Engineer: A tryptophan sits in a loop between helices of our target, a TPR repeat-containing protein from Methanohalophilus. The target sequence is: MEGMAAEKWFQLGFHAEYPEDKIRCYSRVLEVEKDSLIWDNEAIALVWTNKGIAHSDLTEYQEAIRCFDHALELDGNNPDIWYNRGIVYS

The starting binder is a nanobody, numbered sequentially along its chain: QVQLVESVGGLVQPGDSLRLSCAASGPTDSIKVMAWFRQVPGKEREFVSHISRSNITLYADSVEGRFTISRDSAKRTVYLQMNTLAPEDTAAYYCAAAKTRSAGLDRPEKYDSWGQGTLVTVSS

The two are predicted to dock like this:
């Protein structure tokens, strides 16, 4: 059931209208996913990336960078993560 | 190059179900995500659903609870089960594949390979 809980939080975060709600939902994914067999490193990296984008939308750039750095630890060759991180420094 | 071929769509009544499939061929080990999009003429392609190779799914709000994306054990075919179809579901449905997991996988430009599309018509 924890895997389904993480997937539901991910769905809610994706559809949330406001970045604060996205951050809450994605943080819940990161909290509960460790009990699931289907959330591999690339999937977790995507959650960190989405959380970082939401922080960036709130102009919380230090938090955004920390999120992207977490994502890069998990999926370091992913060009999308590097792209989003680079936008923060622009 | 990855090639994607959708099943034949169809004409159905409101409330009916229809199942689409998309068979992938070529260097399919490079695929990280497969997705369905749809397009009404004159409009942009609209995200419907995607599934990762670890079976994590995402749905557009408009189809959640009615549509289910899945894939076979060989990870070469993706399916879209469409239940409780309504006239607003009428569209050309496209299968897509991406080699990169990205935050914007609800956007068509993030996908590397596309099927030719299949028409689903829900009578009104």
């Amino acid at each position: 059931m924890e895997g389904m809980a993480a997937e539901k939080w991910f769905q809610l975060g994706f559809h949330a209208e406001y970045p604060e709600d996205k951050i809450r939902c994605y943080s819940r994914v990161l909290e509960v996913e460790k009990d699931s067999l289907i959330w591999d490193n690339e999937a977790i990296a995507l959650v960190w990336t989405n959380k970082g984008i939401a922080h960036s939308d709130l102009t919380e750039y230090q938090e955004a960078i920390r999120c992207f750095d977490h994502a890069l630890e998990l999926d370091g060759n992913n060009p999308d993560i590097w792209y989003n991180r680079g936008i923060v420094y622009s | 190059q990855v090639q994607l071929v959708e099943s034949v769509g169809g004409l159905v009544q409101p409330g009916d179900s229809l199942r689409l499939s998309c068979a992938a061929s070529g260097p399919t080990d490079s695929i990280k995500v497969m997705a369905w999009f749809r397009q009404v003429p004159g409009k942009e392609r609209e995200f419907v659903s995607h599934i990762s190779r670890s079976n994590i799914t995402l749905y557009a709000d408009s189809v959640e609870g009615r549509f289910t994306i899945s894939r076979d054990s060989a990870k070469r075919t993706v399916y879209l089960q469409m239940n409780t179809l309504a006239p607003e579901d009428t569209a050309a449905y496209y299968c897509a594949a991406a080699k990169t997991r990205s935050a914007g996988l609800d956007r068509p430009e993030k996908y590397d390979s596309w099927g030719q599309g299949t028409l689903v018509t829900v009578s009104s």

Analyst: That is the target's Trp39, next to Ile38, and the binder's CDR2 lies against both. All structures and binding effects here are computed, with no experimental test behind them.

Engineer: In the binder's CDR2, Thr57 hydrogen-bonds to the target's Glu7, partly through its backbone. Is the T57D variant predicted to bind worse than the starting design, our incumbent?

Analyst: Yes, far worse, with no reliable pose. Aspartate probably brings a repelling negative charge up to Glu7.

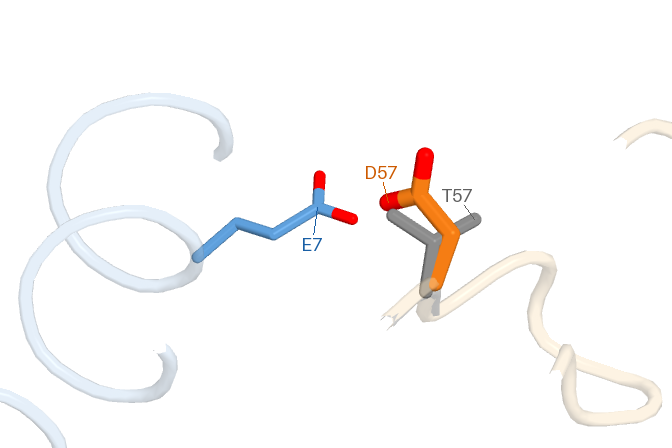
T57D near the target's Glu7, overlaid on the incumbent's pose, with the old side chain gray, the new one orange and target residues blue. In every panel, a dashed line is a polar contact in that particular model; a bond that most other predictions lack is treated as absent in the text.

Engineer: The backbone of CDR2's Tyr59 hydrogen-bonds to the target's Gln11 and His15. Evaluate Y59N: better, worse or equivalent?

Analyst: A worse binder, by prediction, and its placement is uncertain. Asparagine keeps the same backbone, so the contacts don't explain this. The ring may help hold that backbone in position.

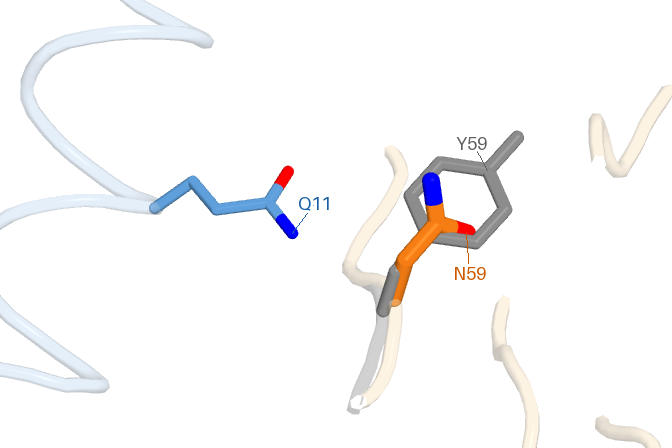
Y59N beside the target's Gln11.

Engineer: Take Y59L at that same position with S102R in CDR3, where serine rests against the target's Asp80. Do they strengthen or weaken the complex?

Analyst: They weaken the modeled complex greatly, leaving no dependable pose. Arginine might seem to suit Asp80, but it could be too bulky here, or losing Tyr59 could be responsible.

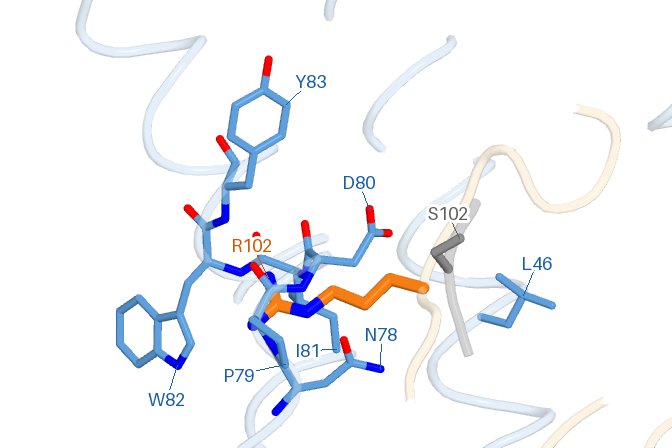
S102R near the target's Leu46, Asp80 and Trp82, overlaid on the incumbent's pose.

Engineer: CDR2's Ser54 hydrogen-bonds to the backbone of the target's Ile38. Would S54F outcompete the incumbent?

Analyst: No, it is predicted to lose badly, without settling into a clear pose. Phenylalanine has no hydroxyl to offer that backbone and probably crowds the loop.

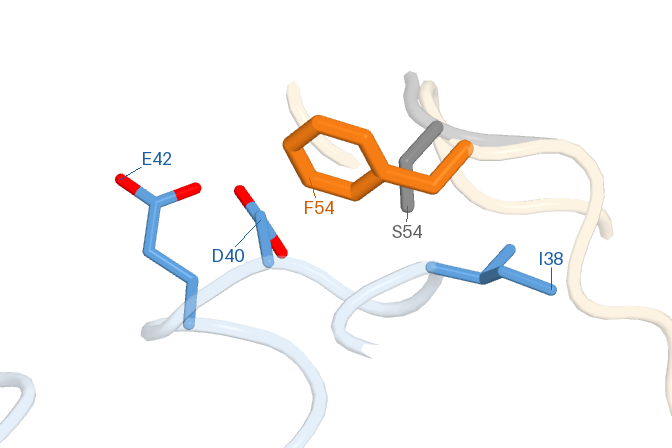
S54F near the target's Ile38, Asp40 and Glu42.

Engineer: Suppose T57F and L58Y go into CDR2. Thr57 bonds to the target's Glu7, and Leu58 lies against its Phe10, Gln11 and Phe14. What happens?

Analyst: Predicted binding weakens sharply, and no trustworthy pose emerges. Threonine's hydroxyl is gone and the rings may not fit against this helix, but I can't divide the blame.

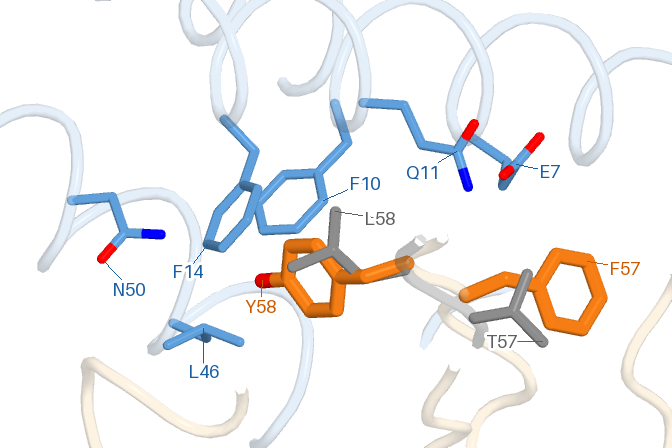
T57F and L58Y near the target's Glu7, Phe10, Gln11 and Phe14.

Engineer: CDR3's Arg101 touches the target's Glu42 and Ala43, and its backbone bonds to Asn78. True or false: R101Y boosts predicted affinity.

Analyst: True, and by a large margin. Tyrosine keeps those contacts and adds the target's Leu46, while the binder's Glu64 gains a salt bridge to Lys8. Despite the nearby acid, this partly hydrophobic patch seems to prefer a ring to a positive charge. R101Y joins the incumbent.

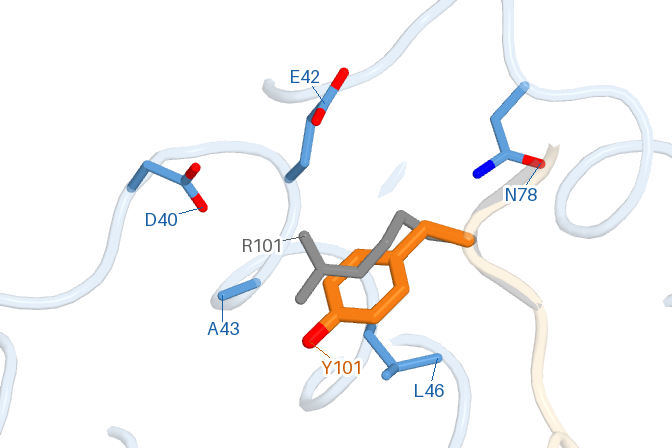
R101Y among the target's Glu42, Ala43, Leu46 and Asn78.

Engineer: In CDR3, Lys99 has no lasting target contact, Ser102 touches Asp80, and Asp106 touches Phe14. Is a variant with K99R, S102P and D106Y expected to bind worse?

Analyst: Yes, much worse, and it has no reliable placement. Proline could distort the loop near Asp80, though either other mutation might contribute.

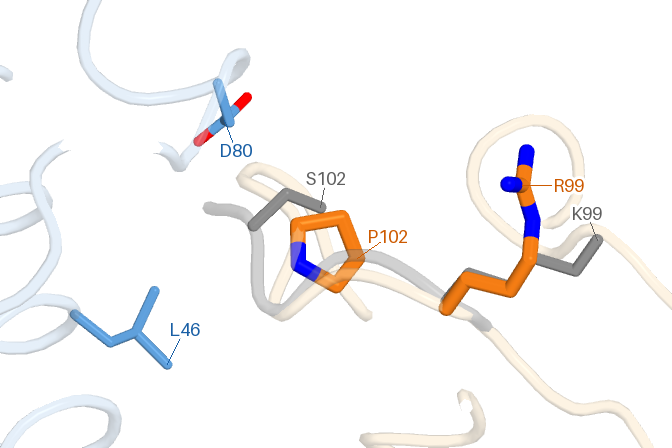
S102P and K99R with the target's Leu46 and Asp80, overlaid on the incumbent's pose.

Engineer: The binder's Tyr101 now covers Glu42, Ala43 and Leu46 and keeps the backbone bond to Asn78. How do you rate Y101F?

Analyst: As a worse binder in the prediction. Phenylalanine makes the same contacts, so they don't account for the drop. The hydroxyl may suit the polar edge of the patch.

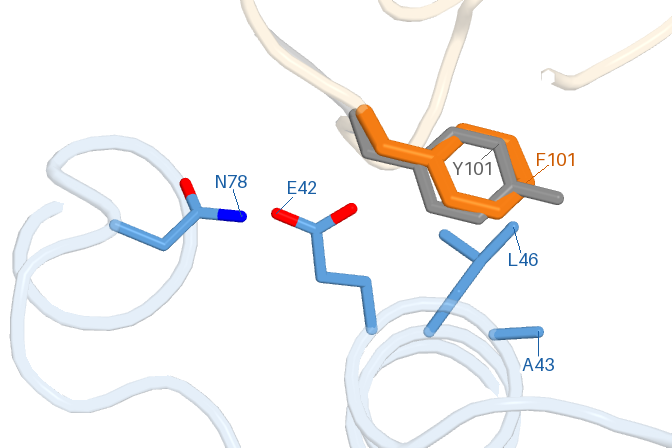
Y101F among the target's Glu42, Ala43, Leu46 and Asn78.

Engineer: CDR2's Asn55 grazes the target's Glu7, and CDR3's Asp106 meets Phe14. Do N55G and D106E strengthen or weaken the complex?

Analyst: They strengthen it, as modeled. Gly55 brushes Ile38, and Glu106 stays on Phe14. The binder's framework Phe47 now also meets Phe14, and Ser54 nestles against Ile38. Glycine may ease the CDR2 turn, or glutamate's extra length may fit better. Both are carried forward.

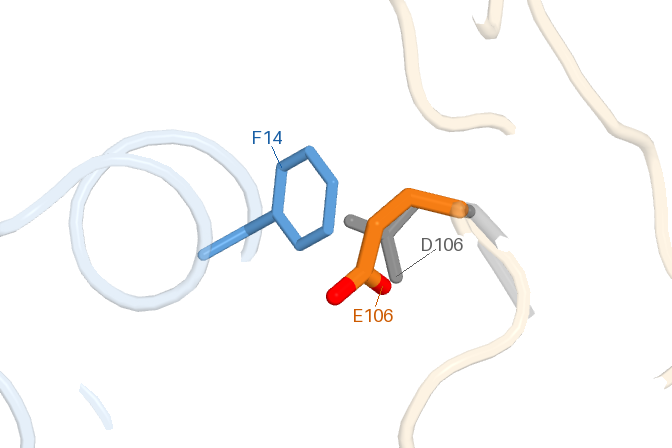
D106E beside the target's Phe14.

Engineer: The binder's Lys99 has no steady partner on the target. Would K99S outcompete the incumbent?

Analyst: Plausibly not; the predictions are evenly matched. Serine finds no partner either, which probably explains the indifference. Lys99 stays.

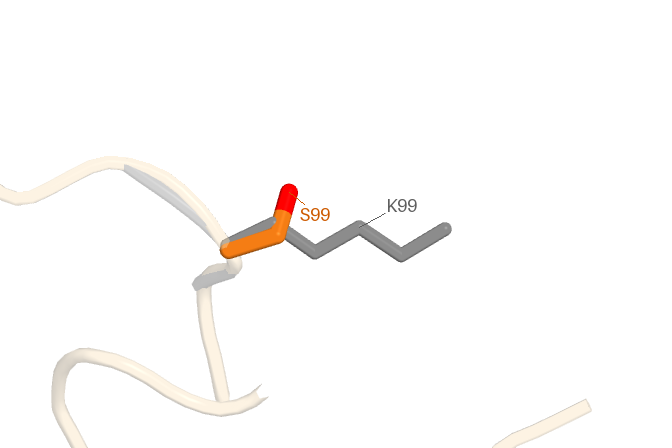
K99S, with no target residue close enough to draw.

Engineer: Suppose we combine G55R, Y101F and A103L. The binder's Gly55 skims Ile38, Tyr101 covers the Leu46 patch, and the backbone of CDR3's Ala103 bonds to Asp80. What follows?

Analyst: Binding is expected to fall steeply, with no credible pose. Y101F is already unfavorable alone, and the larger side chains at 55 and 103 may add crowding.

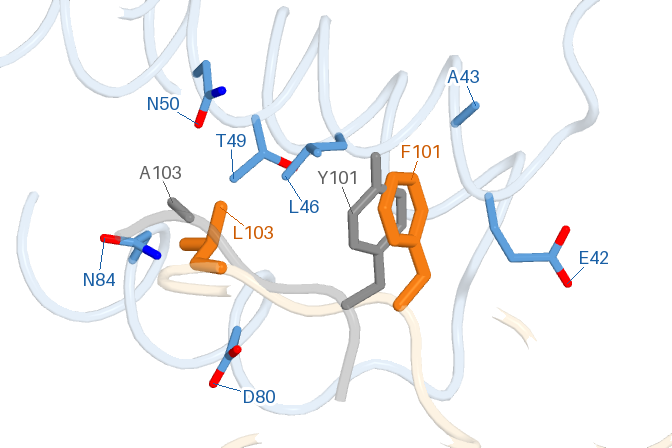
Y101F and A103L near the target's Glu42, Leu46, Asn50 and Asp80.

Engineer: CDR2's Ile56 now touches the target's Phe10, Ile38, Trp39 and Ala43, while CDR3's Arg107 and Tyr111 make no steady contact. True or false: I56V, R107Y and Y111W together raise predicted affinity.

Analyst: True, it goes up. Valine gives up Ala43 but keeps the rest, and the binder's Ser54 gains contact with Asp40. Tyr107 and Trp111 still lack a steady target partner. Valine may seat CDR2 better, or the aromatics may support CDR3; neither effect is isolated. All three enter the incumbent.

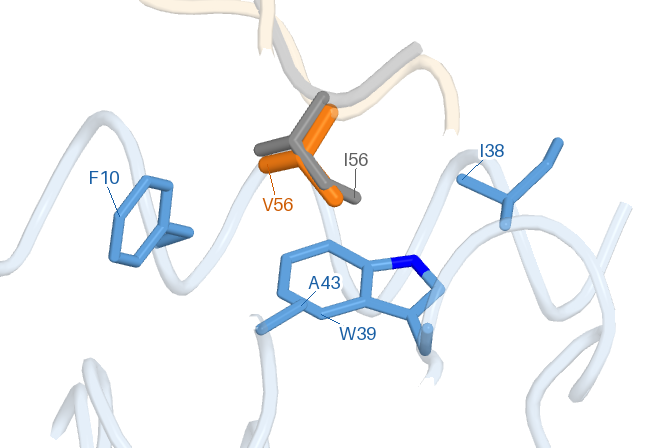
I56V among the target's Phe10, Ile38, Trp39 and Ala43.

Engineer: The binder's Gly55 brushes Ile38, Val56 sits against Phe10, Ile38 and Trp39, and Ser102 meets Asp80. Is the G55S, V56F and S102F variant predicted to bind worse?

Analyst: Yes, it is worse. The old contacts persist and Phe56 reaches Ala43, but the binder's Glu64 loses its hydrogen bond to Gln11. The added bulk may shift the whole nanobody, costing a distant interaction.

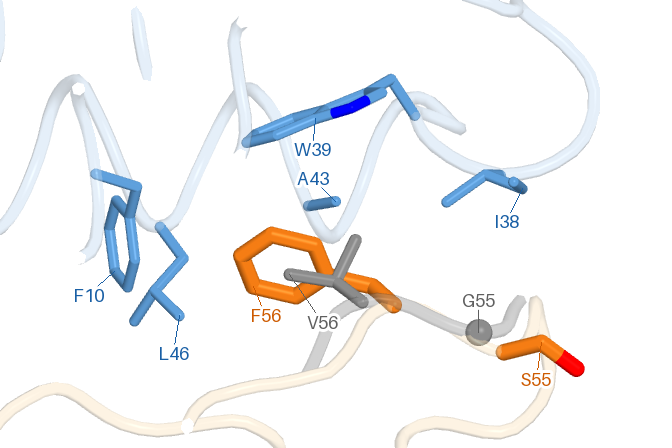
V56F and G55S near the target's Phe10, Ile38, Trp39 and Ala43.

Engineer: Evaluate S54R, V56S and L58I together. The binder's Ser54 holds Ile38 and touches Asp40, Val56 meets the hydrophobic cluster around Trp39, and Leu58 lies on Phe10, Gln11 and Phe14.

Analyst: A far worse binder by prediction, with no convincing pose. Arginine may overfill serine's space, and serine at 56 offers little hydrophobic surface. The individual effects are unresolved.

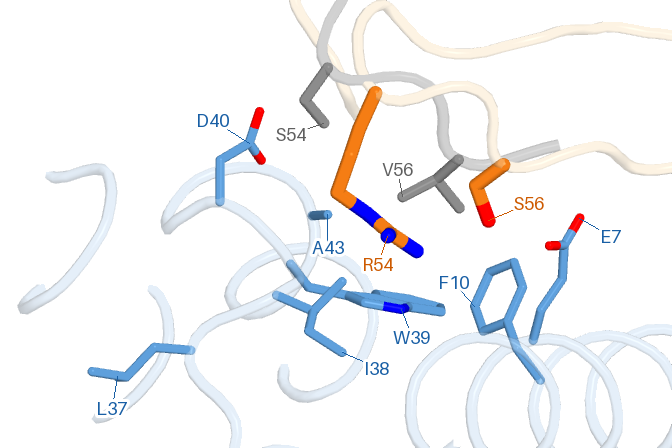
S54R and V56S near the target's Phe10, Ile38, Trp39 and Asp40.

Engineer: The binder's Tyr101 lies against Glu42, Ala43 and Leu46. Does Y101E strengthen or weaken the complex?

Analyst: It weakens the predicted complex severely, and the pose becomes unreliable. Glutamate removes the ring from Leu46 and is probably repelled by Glu42.

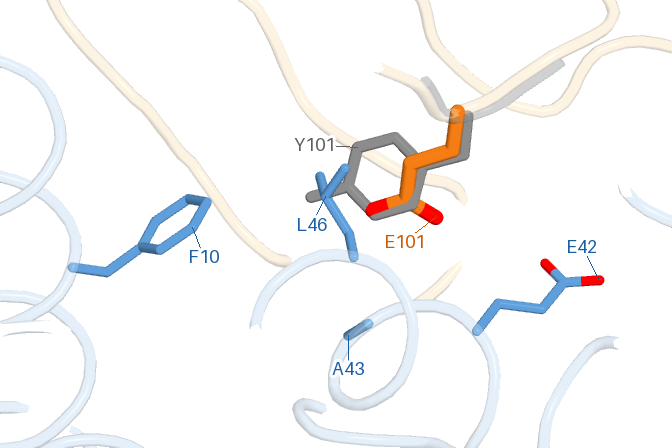
Y101E near the target's Glu42, Ala43 and Leu46, overlaid on the incumbent's pose.

Engineer: The binder's Leu58 contacts Phe10, Gln11 and Phe14. Would L58I alone outcompete the incumbent?

Analyst: Probably not; they are modeled as about equal. Isoleucine covers the same residues with similar hydrophobic bulk. That points toward S54R or V56S for the earlier combined loss. Leu58 stays.

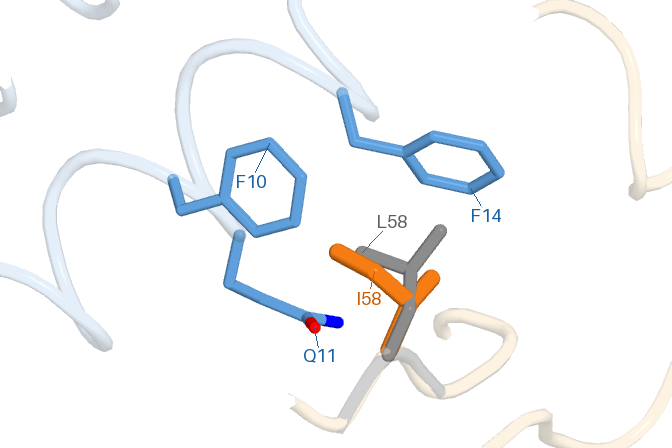
L58I against the target's Phe10, Gln11 and Phe14.

Engineer: Suppose S54D and L58M replace the binder's serine at Ile38 and Asp40 and its leucine on the Phe10 helix. What happens to binding?

Analyst: It is predicted to weaken greatly, with no well-defined pose. Aspartate near the target's Asp40 is a plausible cause, although flexible methionine could also fit poorly.

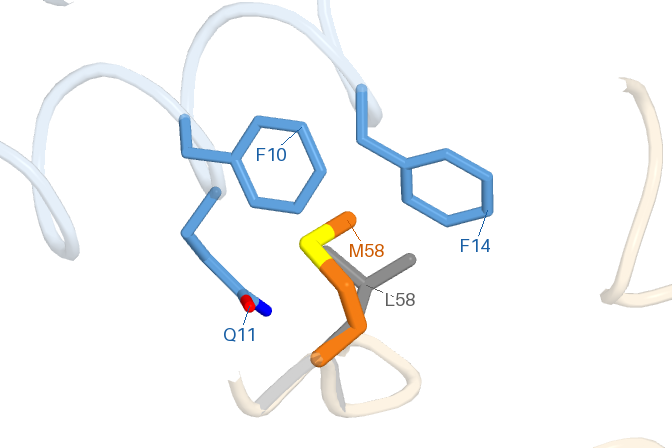
L58M near the target's Phe10, Gln11 and Phe14, overlaid on the incumbent's pose.

Engineer: The binder's Gly55 only grazes Ile38, and Lys99 has no steady contact. True or false: G55S with K99T boosts predicted affinity.

Analyst: False; it stays about level. Ser55 lightly touches Glu7 and Ile38, and Thr99 gains no partner. These peripheral positions seem to tolerate small residues, which makes the phenylalanines at 56 and 102 likelier causes of the earlier decline with G55S. The incumbent stands.

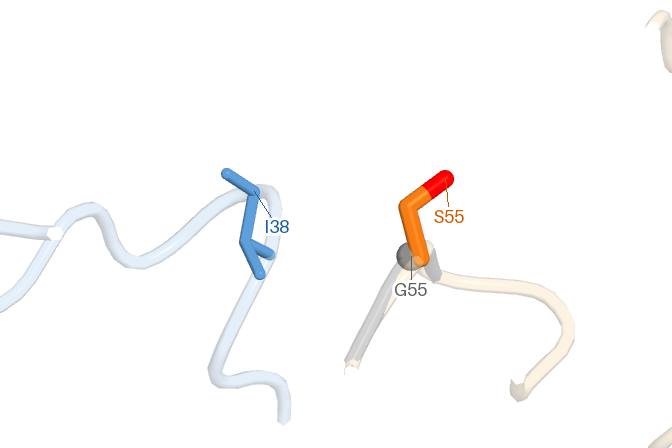
G55S beside the target's Ile38.

Engineer: Which design comes out best overall?

Analyst: The one carrying N55G, I56V, R101Y, D106E, R107Y and Y111W. It is predicted to bind far better than the start, with a confidently modeled interface. Its sequence is: QVQLVESVGGLVQPGDSLRLSCAASGPTDSIKVMAWFRQVPGKEREFVSHISRSGVTLYADSVEGRFTISRDSAKRTVYLQMNTLAPEDTAAYYCAAAKTYSAGLEYPEKWDSWGQGTLVTVSS

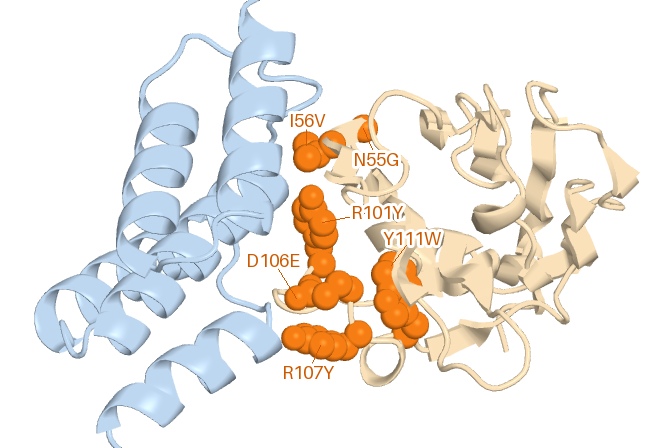
The final complex, with the target pale blue, the binder pale orange and side chains that differ from the start as orange spheres.

Engineer: What does this target want from a binder?

Analyst: The predictions favor a closely fitted CDR2, with small, polar Ser54 at the target's Ile38 backbone, compact hydrophobic Val56 against Phe10 and Trp39, Thr57 bonding to Glu7, and leucine or isoleucine at 58 against Phe10 and Phe14. They also favor keeping Tyr59, whose backbone meets Gln11 and His15.

In CDR3, the clearest preference is tyrosine at 101, over the target's Ala43 and Leu46, ahead of phenylalanine, arginine and glutamate. Small Ser102 and Ala103 sit by Asp80, which forms a salt bridge with the binder's Lys110, as Glu42 does with CDR1's Lys32. The binder's Phe47 and Glu106 touch Phe14, while Asp61 and Glu64 bond to His15 and Gln11. Positions 55 and 99 allow some latitude.

The predictions argue against acids at 57 and 101 and bulk at 54. Less certainly, since those mutations come in combinations, they disfavor an acid at 54 and large side chains at 56, 102 and 103.